Substitutions in an antibody Fv against a bacterial Fic family protein

The starting design is an antibody Fv that sits on a bacterial Fic family protein (possibly just one domain of it), with both VH and VL in contact. Every structure and effect described here is a computational prediction assessed at the binding interface, not a measurement.

Target: MTFPVSEQVTEQVKKLVKVLDKEMDRQEIQNKLGLSHRENFRSNYLKPALNVGFVEMTIPDKPNSSLQKYRLTILGKQLKGKL

Starting design: VH: DVQLQESGPSLVKPSQTLSLTCSVTGDSMTSGLKSWIRKFPGNRLEYMGFVYDEILIYYNPSLKSRISITRDTSKNQYYLDLNSVTTEDTATYYCANGKLDYWGQGTLVTVSA VL: DIVLTQSPATLSVTPGNSVSLSCRASQSIDIYLHWYQQKSHESPRLLIKYSKVLESGIPSRFSGSGSGTDFTLSINSVETEDFGMYFCQQSDELPLTFGGGTKLEIK

Co-folded model of the target and the binder:
Amino acid sequence: MTFPVSEQVTEQVKKLVKVLDKEMDRQEIQNKLGLSHRENFRSNYLKPALNVGFVEMTIPDKPNSSLQKYRLTILGKQLKGKL
Amino acid sequence: DVQLQESGPSLVKPSQTLSLTCSVTGDSMTSGLKSWIRKFPGNRLEYMGFVYDEILIYYNPSLKSRISITRDTSKNQYYLDLNSVTTEDTATYYCANGKLDYWGQGTLVTVSA
Amino acid sequence: DIVLTQSPATLSVTPGNSVSLSCRASQSIDIYLHWYQQKSHESPRLLIKYSKVLESGIPSRFSGSGSGTDFTLSINSVETEDFGMYFCQQSDELPLTFGGGTKLEIK
């Protein structure tokens, strides 16, 4: 039996991509995912999605801005359409 | 440090299939998404499409069913096939990462009888 | 498709002077506009991402500005190594599209 050599998008990243619509701040995304723990959200959902390139910041020159929002990249939109 | 290198024929006859290979070397801890872009005479650039895996693939509608982008992860290679070429497909072909931050050096393909 | 219109087509400048290159989009693309340099016989080189974020390793004499439909690449005190083609590229919609380019040449 051979496991596929998977590129793999985690289930957490898929869930993030599914709920992300237009532009949402961190709190809005966490609320839609039902997540209360900020570190769990950042480490297991947001950072991986940013790193793979499915999500991007709206204020990329100020990553820690309190006005920061997130949107799906063109890749993220393609992934969402197949979920 | 990631490097991309295009290879394939430099001359293809009309109606044939243009087939190119992108070989990737160096540290590639990213998703492995690869794009193909071409530059026509006169400096017009056209985004052709990308492959991420067997499911997540995009083709520019301008190329319709003529284009296929595939990969072989065991060889760390990505492939472009463009069917039914005409002289209008003469261009320099590039492969690049999905963010278009790393590009190969490009390979000129001439379509001529 | 989103059309990017670059102007001028050619820009002649004496080294040491400053220049600005324009890119206009056919619809709003927010900040999702990137700038590339391409010298003869070389591949494109990313300079600026997201309208104004300087790519690592790019000299600080390069800067970008704009949002929506109007974008500018600025080169302060042009050096001889800066001559070549400059392209803008949008990542707001598929297909990704490029501008027609501005040739920066020595005056």
């Amino acid at each position: 039996m051979t496991f596929p050599v998977s590129e793999q998008v985690t289930e957490q990243v898929k869930k993030l991509v599914k709920v992300l619509d237009k532009e949402m701040d961190r709190q809005e995304i966490q609320n839609k995912l039902g997540l209360s723990h900020r570190e769990n959200f950042r480490s297991n959902y947001l950072k991986p999605a940013l790193n793979v390139g499915f999500v991007e910041m709206t204020i990329p020159d100020k990553p820690n801005s309190s006005l920061q929002k997130y949107r799906l990249t063109i890749l993220g939109k393609q992934l969402k359409g197949k979920l | 440090d990631v490097q991309l290198q295009e290879s394939g024929p430099s001359l293809v006859k009309p109606s044939q299939t243009l087939s190119l290979t992108c070989s990737v070397t160096g540290d590639s801890m990213t998703s492995g998404l690869k794009s193909w872009i071409r530059k026509f005479p006169g400096n017009r650039l056209e985004y052709m499409g990308f492959v991420y895996d067997e499911i997540l693939i995009y083709y520019n509608p301008s190329l319709k069913s003529r284009i296929s982008i595939t990969r072989d992860t065991s060889k760390n290679q990505y492939y472009l096939d463009l069917n039914s070429v005409t002289t209008e497909d003469t261009a320099t072909y590039y492969c690049a990462n999905g963010k278009l931050d790393y590009w190969g050096q490009g390979t000129l393909v001439t379509v001529s009888a | 498709d989103i059309v990017l219109t670059q102007s001028p087509a050619t820009l002649s400048v004496t080294p040491g002077n400053s220049v600005s290159l324009s890119c206009r989009a056919s619809q709003s693309i927010d900040i999702y506009l990137h700038w590339y340099q391409q010298k003869s016989h070389e591949s494109p080189r990313l300079l600026i991402k997201y309208s104004k974020v300087l790519e690592s390793g790019i000299p600080s004499r390069f800067s970008g500005s704009g949002s929506g439909t109007d974008f500018t690449l600025s080169i302060n005190s042009v050096e001889t190594e800066d001559f070549g083609m400059y392209f803008c590229q949008q990542s707001d919609e598929l297909p990704l599209t490029f501008g027609g380019g501005t040739k920066l040449e020595i005056k």

Numbering runs sequentially along each chain, with no antibody scheme. VH L33, F50, Y52 and L56 cover a largely hydrophobic target patch around F54, L75 and Q78, and VL L94 and L96 reach target I74 beside it. The first two VL CDRs face a more polar area, where target E56, D61 and R71 lie near T58 and P60. Each mutant is built on and compared with the reference, meaning the best design so far.

The first mutant is VL V53→K, in CDR-L2, where the valine rests against target P60 and D61. Predicted affinity is essentially unchanged. The lysine only grazes P60 and forms no salt bridge with D61, so the valine's packing seems to count for little. Valine stays.

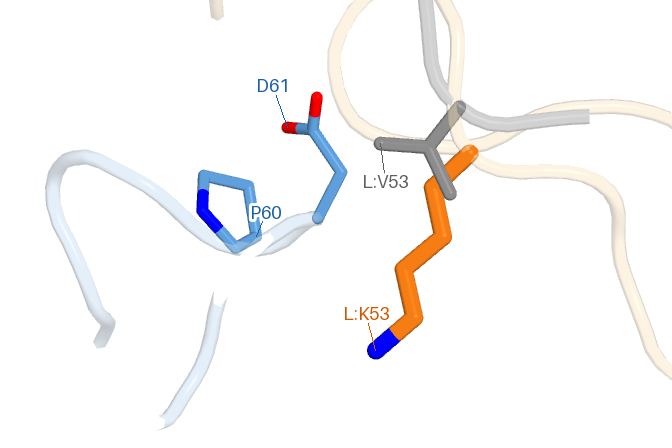
VL V53→K beside target P60 and D61, with the old side chain in gray, the new one in orange and target residues in blue. The close-ups each come from a single predicted structure, whose polar contacts are dashed; the text counts only contacts that most of the models share.

VL Y50→N replaces a CDR-L2 tyrosine that hydrogen bonds to target E56 and lies against P60. The modelled interaction gets weaker. Asparagine still touches P60 but loses the hydrogen bond, and new VH contacts with target V9 and K82 do not compensate. The short amide probably cannot span both partners as tyrosine does.

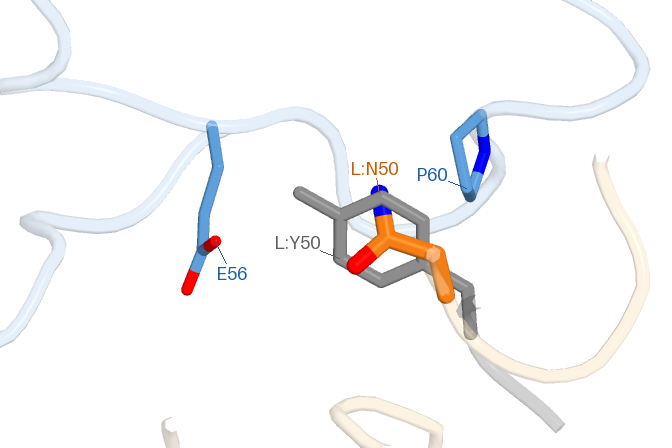
VL Y50→N with target E56 and P60.

In CDR-H1, VH L33→K changes a leucine that sits against target L75. Predicted affinity falls sharply. The mutant cannot be placed reliably on the target, so there are no new contacts to read. A likely cause is the cost of burying a charge against a hydrophobic patch.

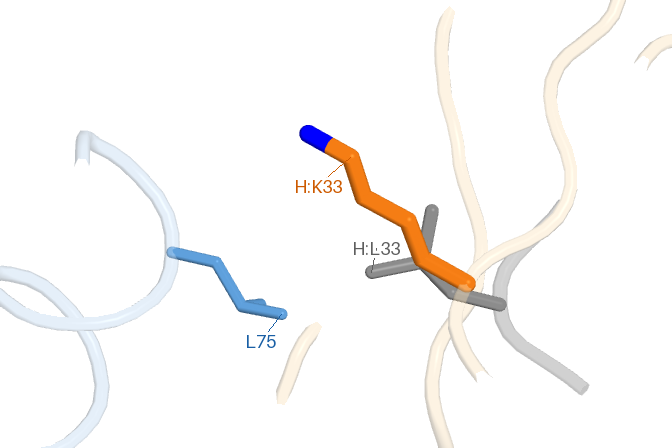
VH L33→K with target L75.

VL Y32→H alters a CDR-L1 tyrosine that contacts target E56 and R71 and hydrogen bonds to the latter. The modelled interaction holds about level. Histidine hydrogen bonds to E56 instead, while R71 switches its salt bridge from VL D92 to VL D30. VH Y52 gains contact with target V9, and VL L96 leaves I74. This looks like an even trade, and it is not adopted here.

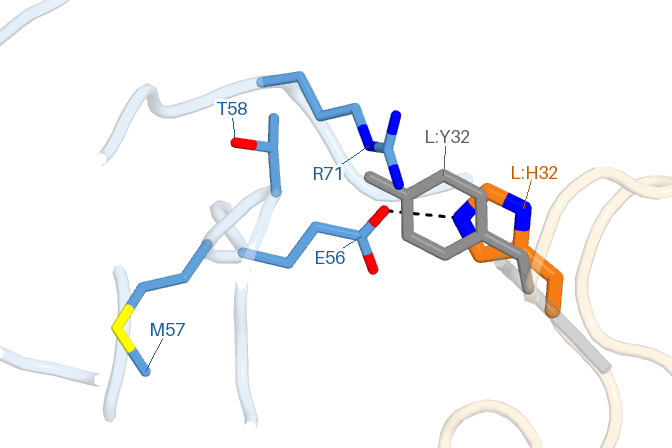
VL Y32→H with target E56, M57, T58 and R71.

Next is VL Y50→R + S91→R, replacing the tyrosine on target E56 and P60 and a CDR-L3 serine that brushes R71 and I74. Predicted affinity falls. The pose moves, VL R50 hardly reaches P60, and VL R91 makes a backbone hydrogen bond with R71. VH picks up packing on I74 and L75, but the salt bridge from VL K52 to target D61 goes, along with some CDR-L1 packing. Losing the tyrosine may contribute, though the two substitutions cannot be separated.

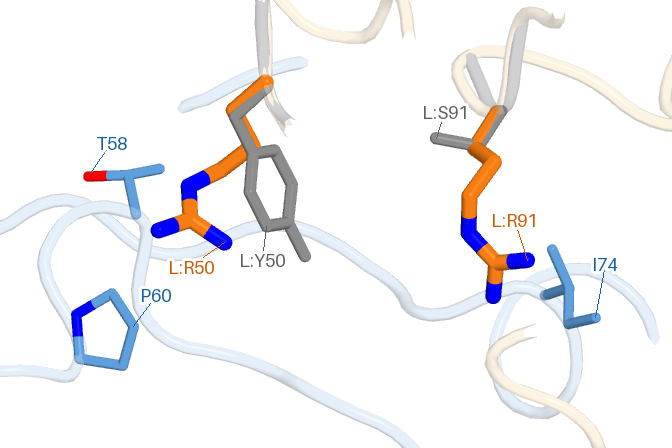
VL Y50→R + S91→R with target T58, P60 and I74, the old binder laid onto the new pose.

VL L94→I swaps a CDR-L3 leucine that leans on target I74 and Q78 for its isomer. There is no real change in predicted affinity. Isoleucine keeps I74 and gives up Q78, which suggests that this contact with Q78 is dispensable. Leucine is retained.

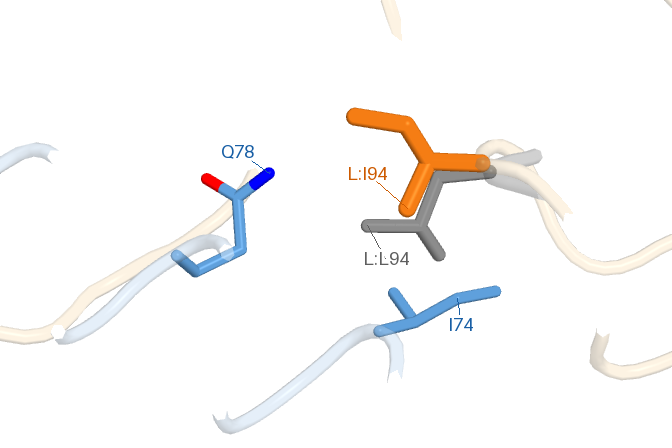
VL L94→I with target I74 and Q78.

VH S31→G removes a CDR-H1 side chain that has no consistent contact with the target. Predicted affinity rises, and this mutant becomes the reference. The glycine itself only skims target Q8, but the pose shifts: VH Y52 meets target V9 and hydrogen bonds to its backbone, and VH K99 in CDR-H3 settles against G53. The benefit is probably indirect, with glycine's small size or backbone freedom letting the loops seat differently.

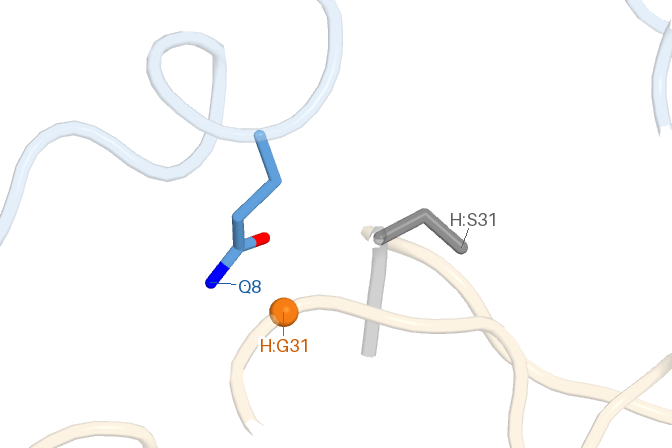
VH S31→G with target Q8, the old binder laid onto the new pose.

VL I31→K changes a CDR-L1 isoleucine that now rests on target P60. The modelled interaction gets much weaker. In a shifted pose, the lysine lies against T58 and hydrogen bonds to its backbone, leaving P60. That polar contact apparently cannot replace a compact hydrophobic group on the proline ring.

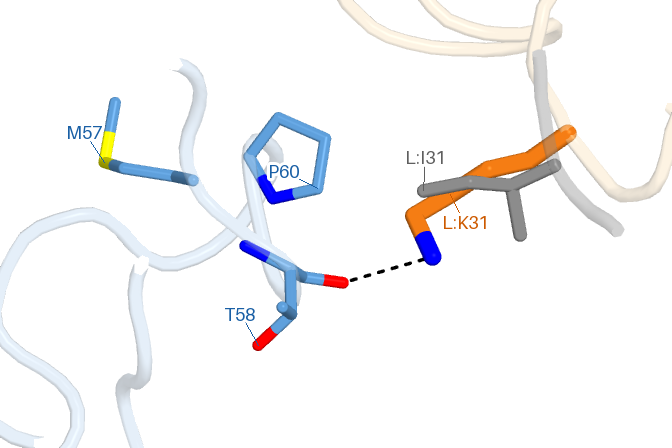
VL I31→K with target M57, T58 and P60.

VL I31→F puts an aromatic ring in place of the same isoleucine on target P60. Predicted affinity falls a long way. The pose shifts, the phenylalanine makes only glancing contact with R71, and the salt bridge between VL D92 and R71 breaks. Both replacements are longer than isoleucine and both lose P60, so shape seems to matter here as well as hydrophobicity.

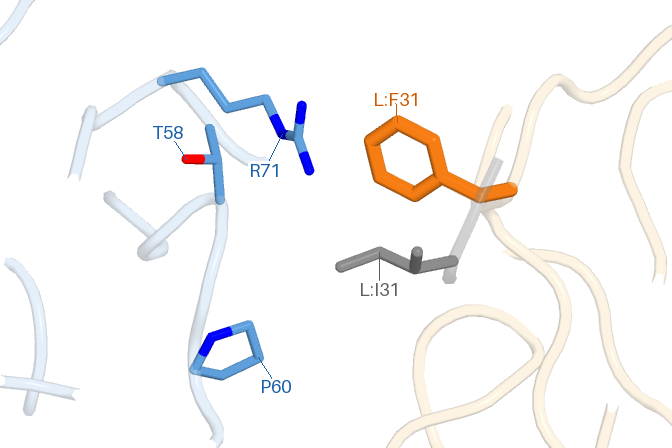
VL I31→F with target T58, P60 and R71.

VH L33→I replaces a leucine that, in the current reference, touches target F54 and L75. The modelled interaction gets stronger, and the substitution is carried forward with VH G31. Isoleucine keeps both partners and adds V52. As the pose adjusts, VH Y52 leaves target V9 for F54 and L79, and VH I55 gains L79 while losing its backbone hydrogen bond with K82. Taken with the lysine mutant, this suggests a site that needs a hydrophobic side chain and suits the beta-branched shape better.

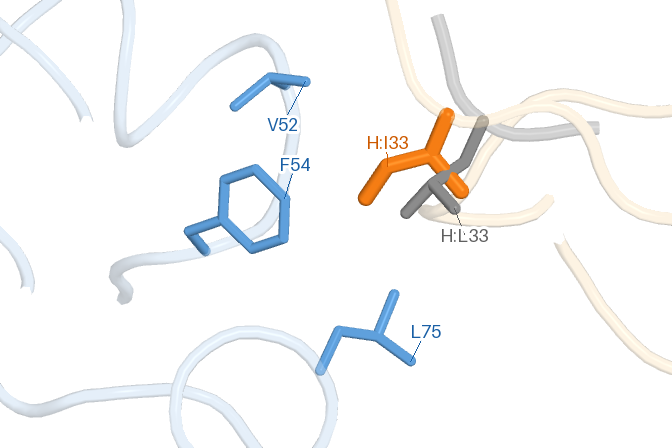
VH L33→I with target V52, F54 and L75.

VH D53→L + VL S91→Q changes a CDR-H2 aspartate that forms a salt bridge with target K14 and a serine that just reaches I74. Predicted affinity stays about where it was. The leucine brushes T10, the glutamine remains marginal at I74, and VH I55 loses L79. The salt bridge appears expendable, unless the two substitutions offset each other. Neither is kept.

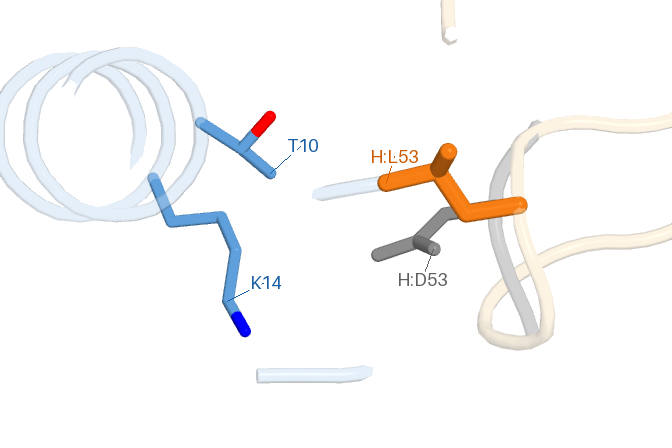
VH D53→L with target T10 and K14.

VL E93→R reverses the charge of a CDR-L3 residue in light contact with target I74. The modelled interaction is much the same. Arginine touches I74 just as lightly, and with no charged partner for either side chain, the sign probably matters little. The reference stands.

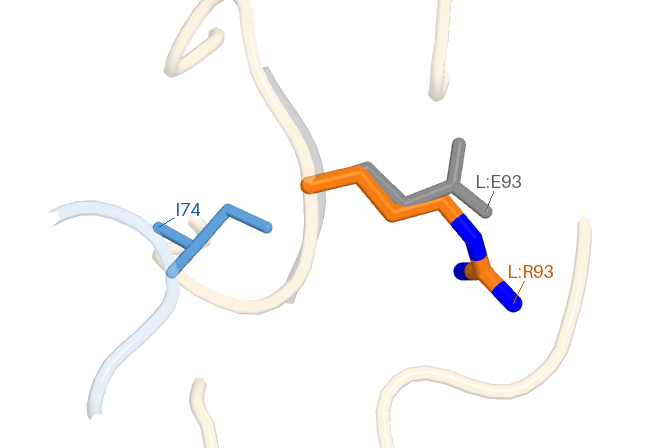
VL E93→R with target I74.

VL Y50→K returns to the tyrosine that hydrogen bonds to target E56 and now lies against both E56 and P60. Predicted affinity falls. Yet lysine keeps both contacts and forms a salt bridge with E56, while VL Y32 gains a hydrogen bond to E56 and loses its packing against R71. The contacts alone do not explain the drop. Since every mutant lacking this tyrosine fares worse, its rigid ring may offer a fit that the polar replacements cannot.

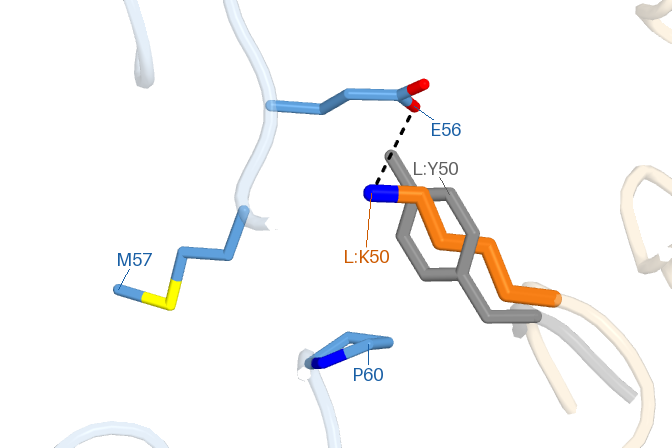
VL Y50→K with target E56, M57 and P60.

VL Y32→H + D92→E combines a change to the tyrosine on target E56 and R71 with one to a CDR-L3 aspartate that by now only grazes R71 and I74. Predicted affinity rises, and both substitutions enter the reference. Histidine hydrogen bonds to E56, VL D30 forms a salt bridge with R71, the glutamate just skims I74, and VH I55 loses L79. Pairing both target charges may help, but the histidine made those same pairings earlier without a gain. The difference could come from the glutamate or from the VH substitutions adopted since, so neither member of the pair can take the credit alone.

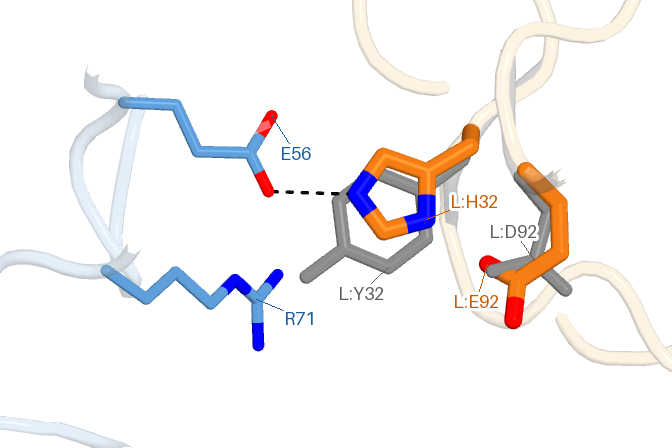
VL Y32→H + D92→E with target E56 and R71.

VH T30→R + VL S91→D changes a CDR-H1 threonine with no lasting target contact and the serine at the edge of target I74. The modelled interaction is about as strong as before. The arginine finds no steady partner and the aspartate remains peripheral, though VL H32 now also leans on E56. Both charges seem to lie outside the main contact area, and neither is adopted.

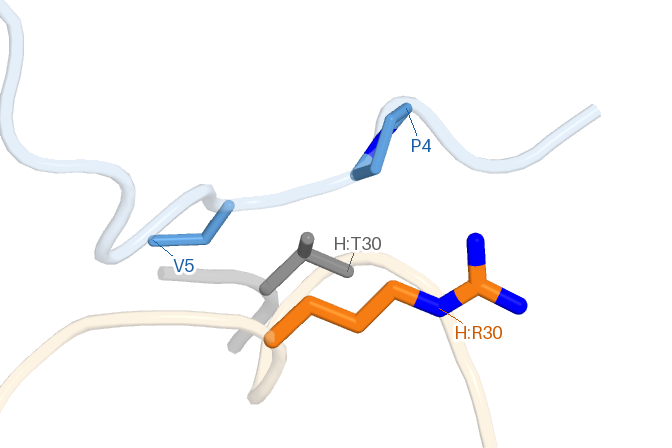
VH T30→R with target P4 and V5.

VH Y52→D removes a CDR-H2 ring that lies against target F54 and L79. Predicted affinity hardly moves. The aspartate has no stable contact and VH I33 loses target V52, but VH T30 now meets Q8 and makes backbone hydrogen bonds with target E7 and Q8. These may compensate for the lost packing. Tyrosine stays.

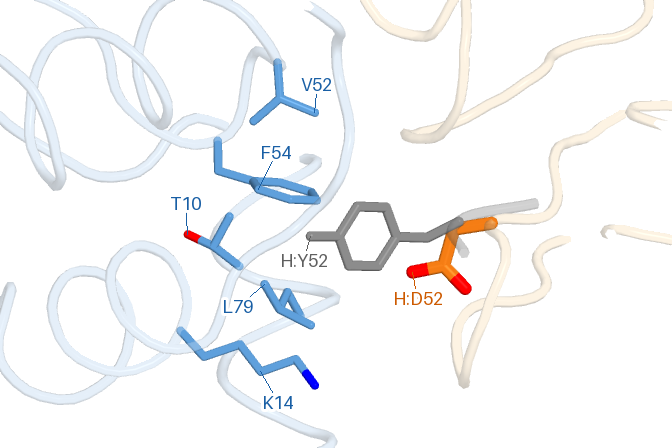
VH Y52→D with target T10, K14, V52, F54 and L79.

VH T30→W puts a large ring where the reference threonine makes no regular contact. The modelled interaction is again about level. Tryptophan reaches target N51, but a contact at the rim evidently adds little, and it is not kept.

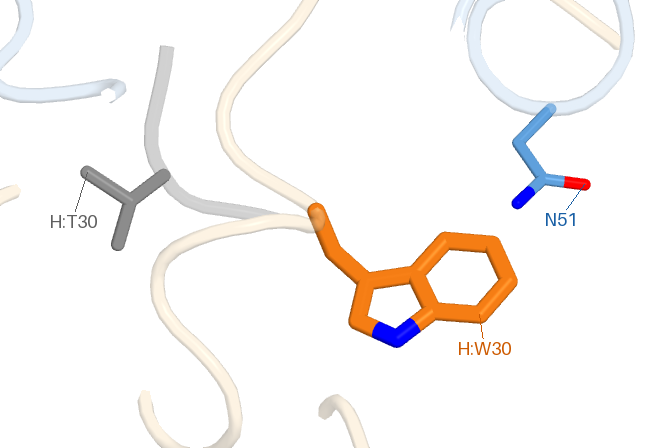
VH T30→W with target N51, the old binder laid onto the new pose.

The best design overall carries VH S31→G + L33→I and VL Y32→H + D92→E. Its predicted affinity is far higher than that of the start, and its interface is modelled with confidence.

Final design: VH: DVQLQESGPSLVKPSQTLSLTCSVTGDSMTGGIKSWIRKFPGNRLEYMGFVYDEILIYYNPSLKSRISITRDTSKNQYYLDLNSVTTEDTATYYCANGKLDYWGQGTLVTVSA VL: DIVLTQSPATLSVTPGNSVSLSCRASQSIDIHLHWYQQKSHESPRLLIKYSKVLESGIPSRFSGSGSGTDFTLSINSVETEDFGMYFCQQSEELPLTFGGGTKLEIK

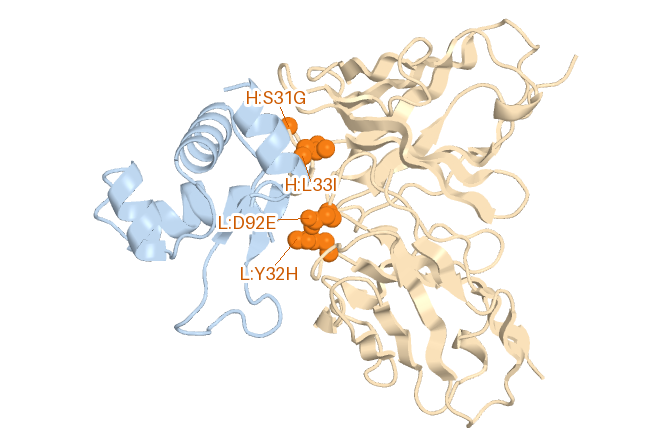
The whole final complex, with the target in pale blue, the binder in pale orange and side chains that differ from the start as orange spheres.

For this target, the predictions favor hydrophobic cover over V52, F54, L75 and L79, with isoleucine at VH 33 supported by VH F50, Y52 and L56, and glycine at nearby VH 31. Around target P60 they favor a compact isoleucine at VL 31 and a tyrosine at VL 50 that also hydrogen bonds to E56. In the best design, the target's charges are met by VL H32 at E56, VL D30 at R71 and VL K52 at D61, with the histidine favored in the company of VL E92.

They argue against lysine at VH 33, long or bulky side chains at VL 31, and trading away the VL 50 tyrosine, even for a salt bridge. VH 30, 52 and 53 and VL 53, 93 and 94 tolerate the substitutions tried, but offer no predicted gain from them.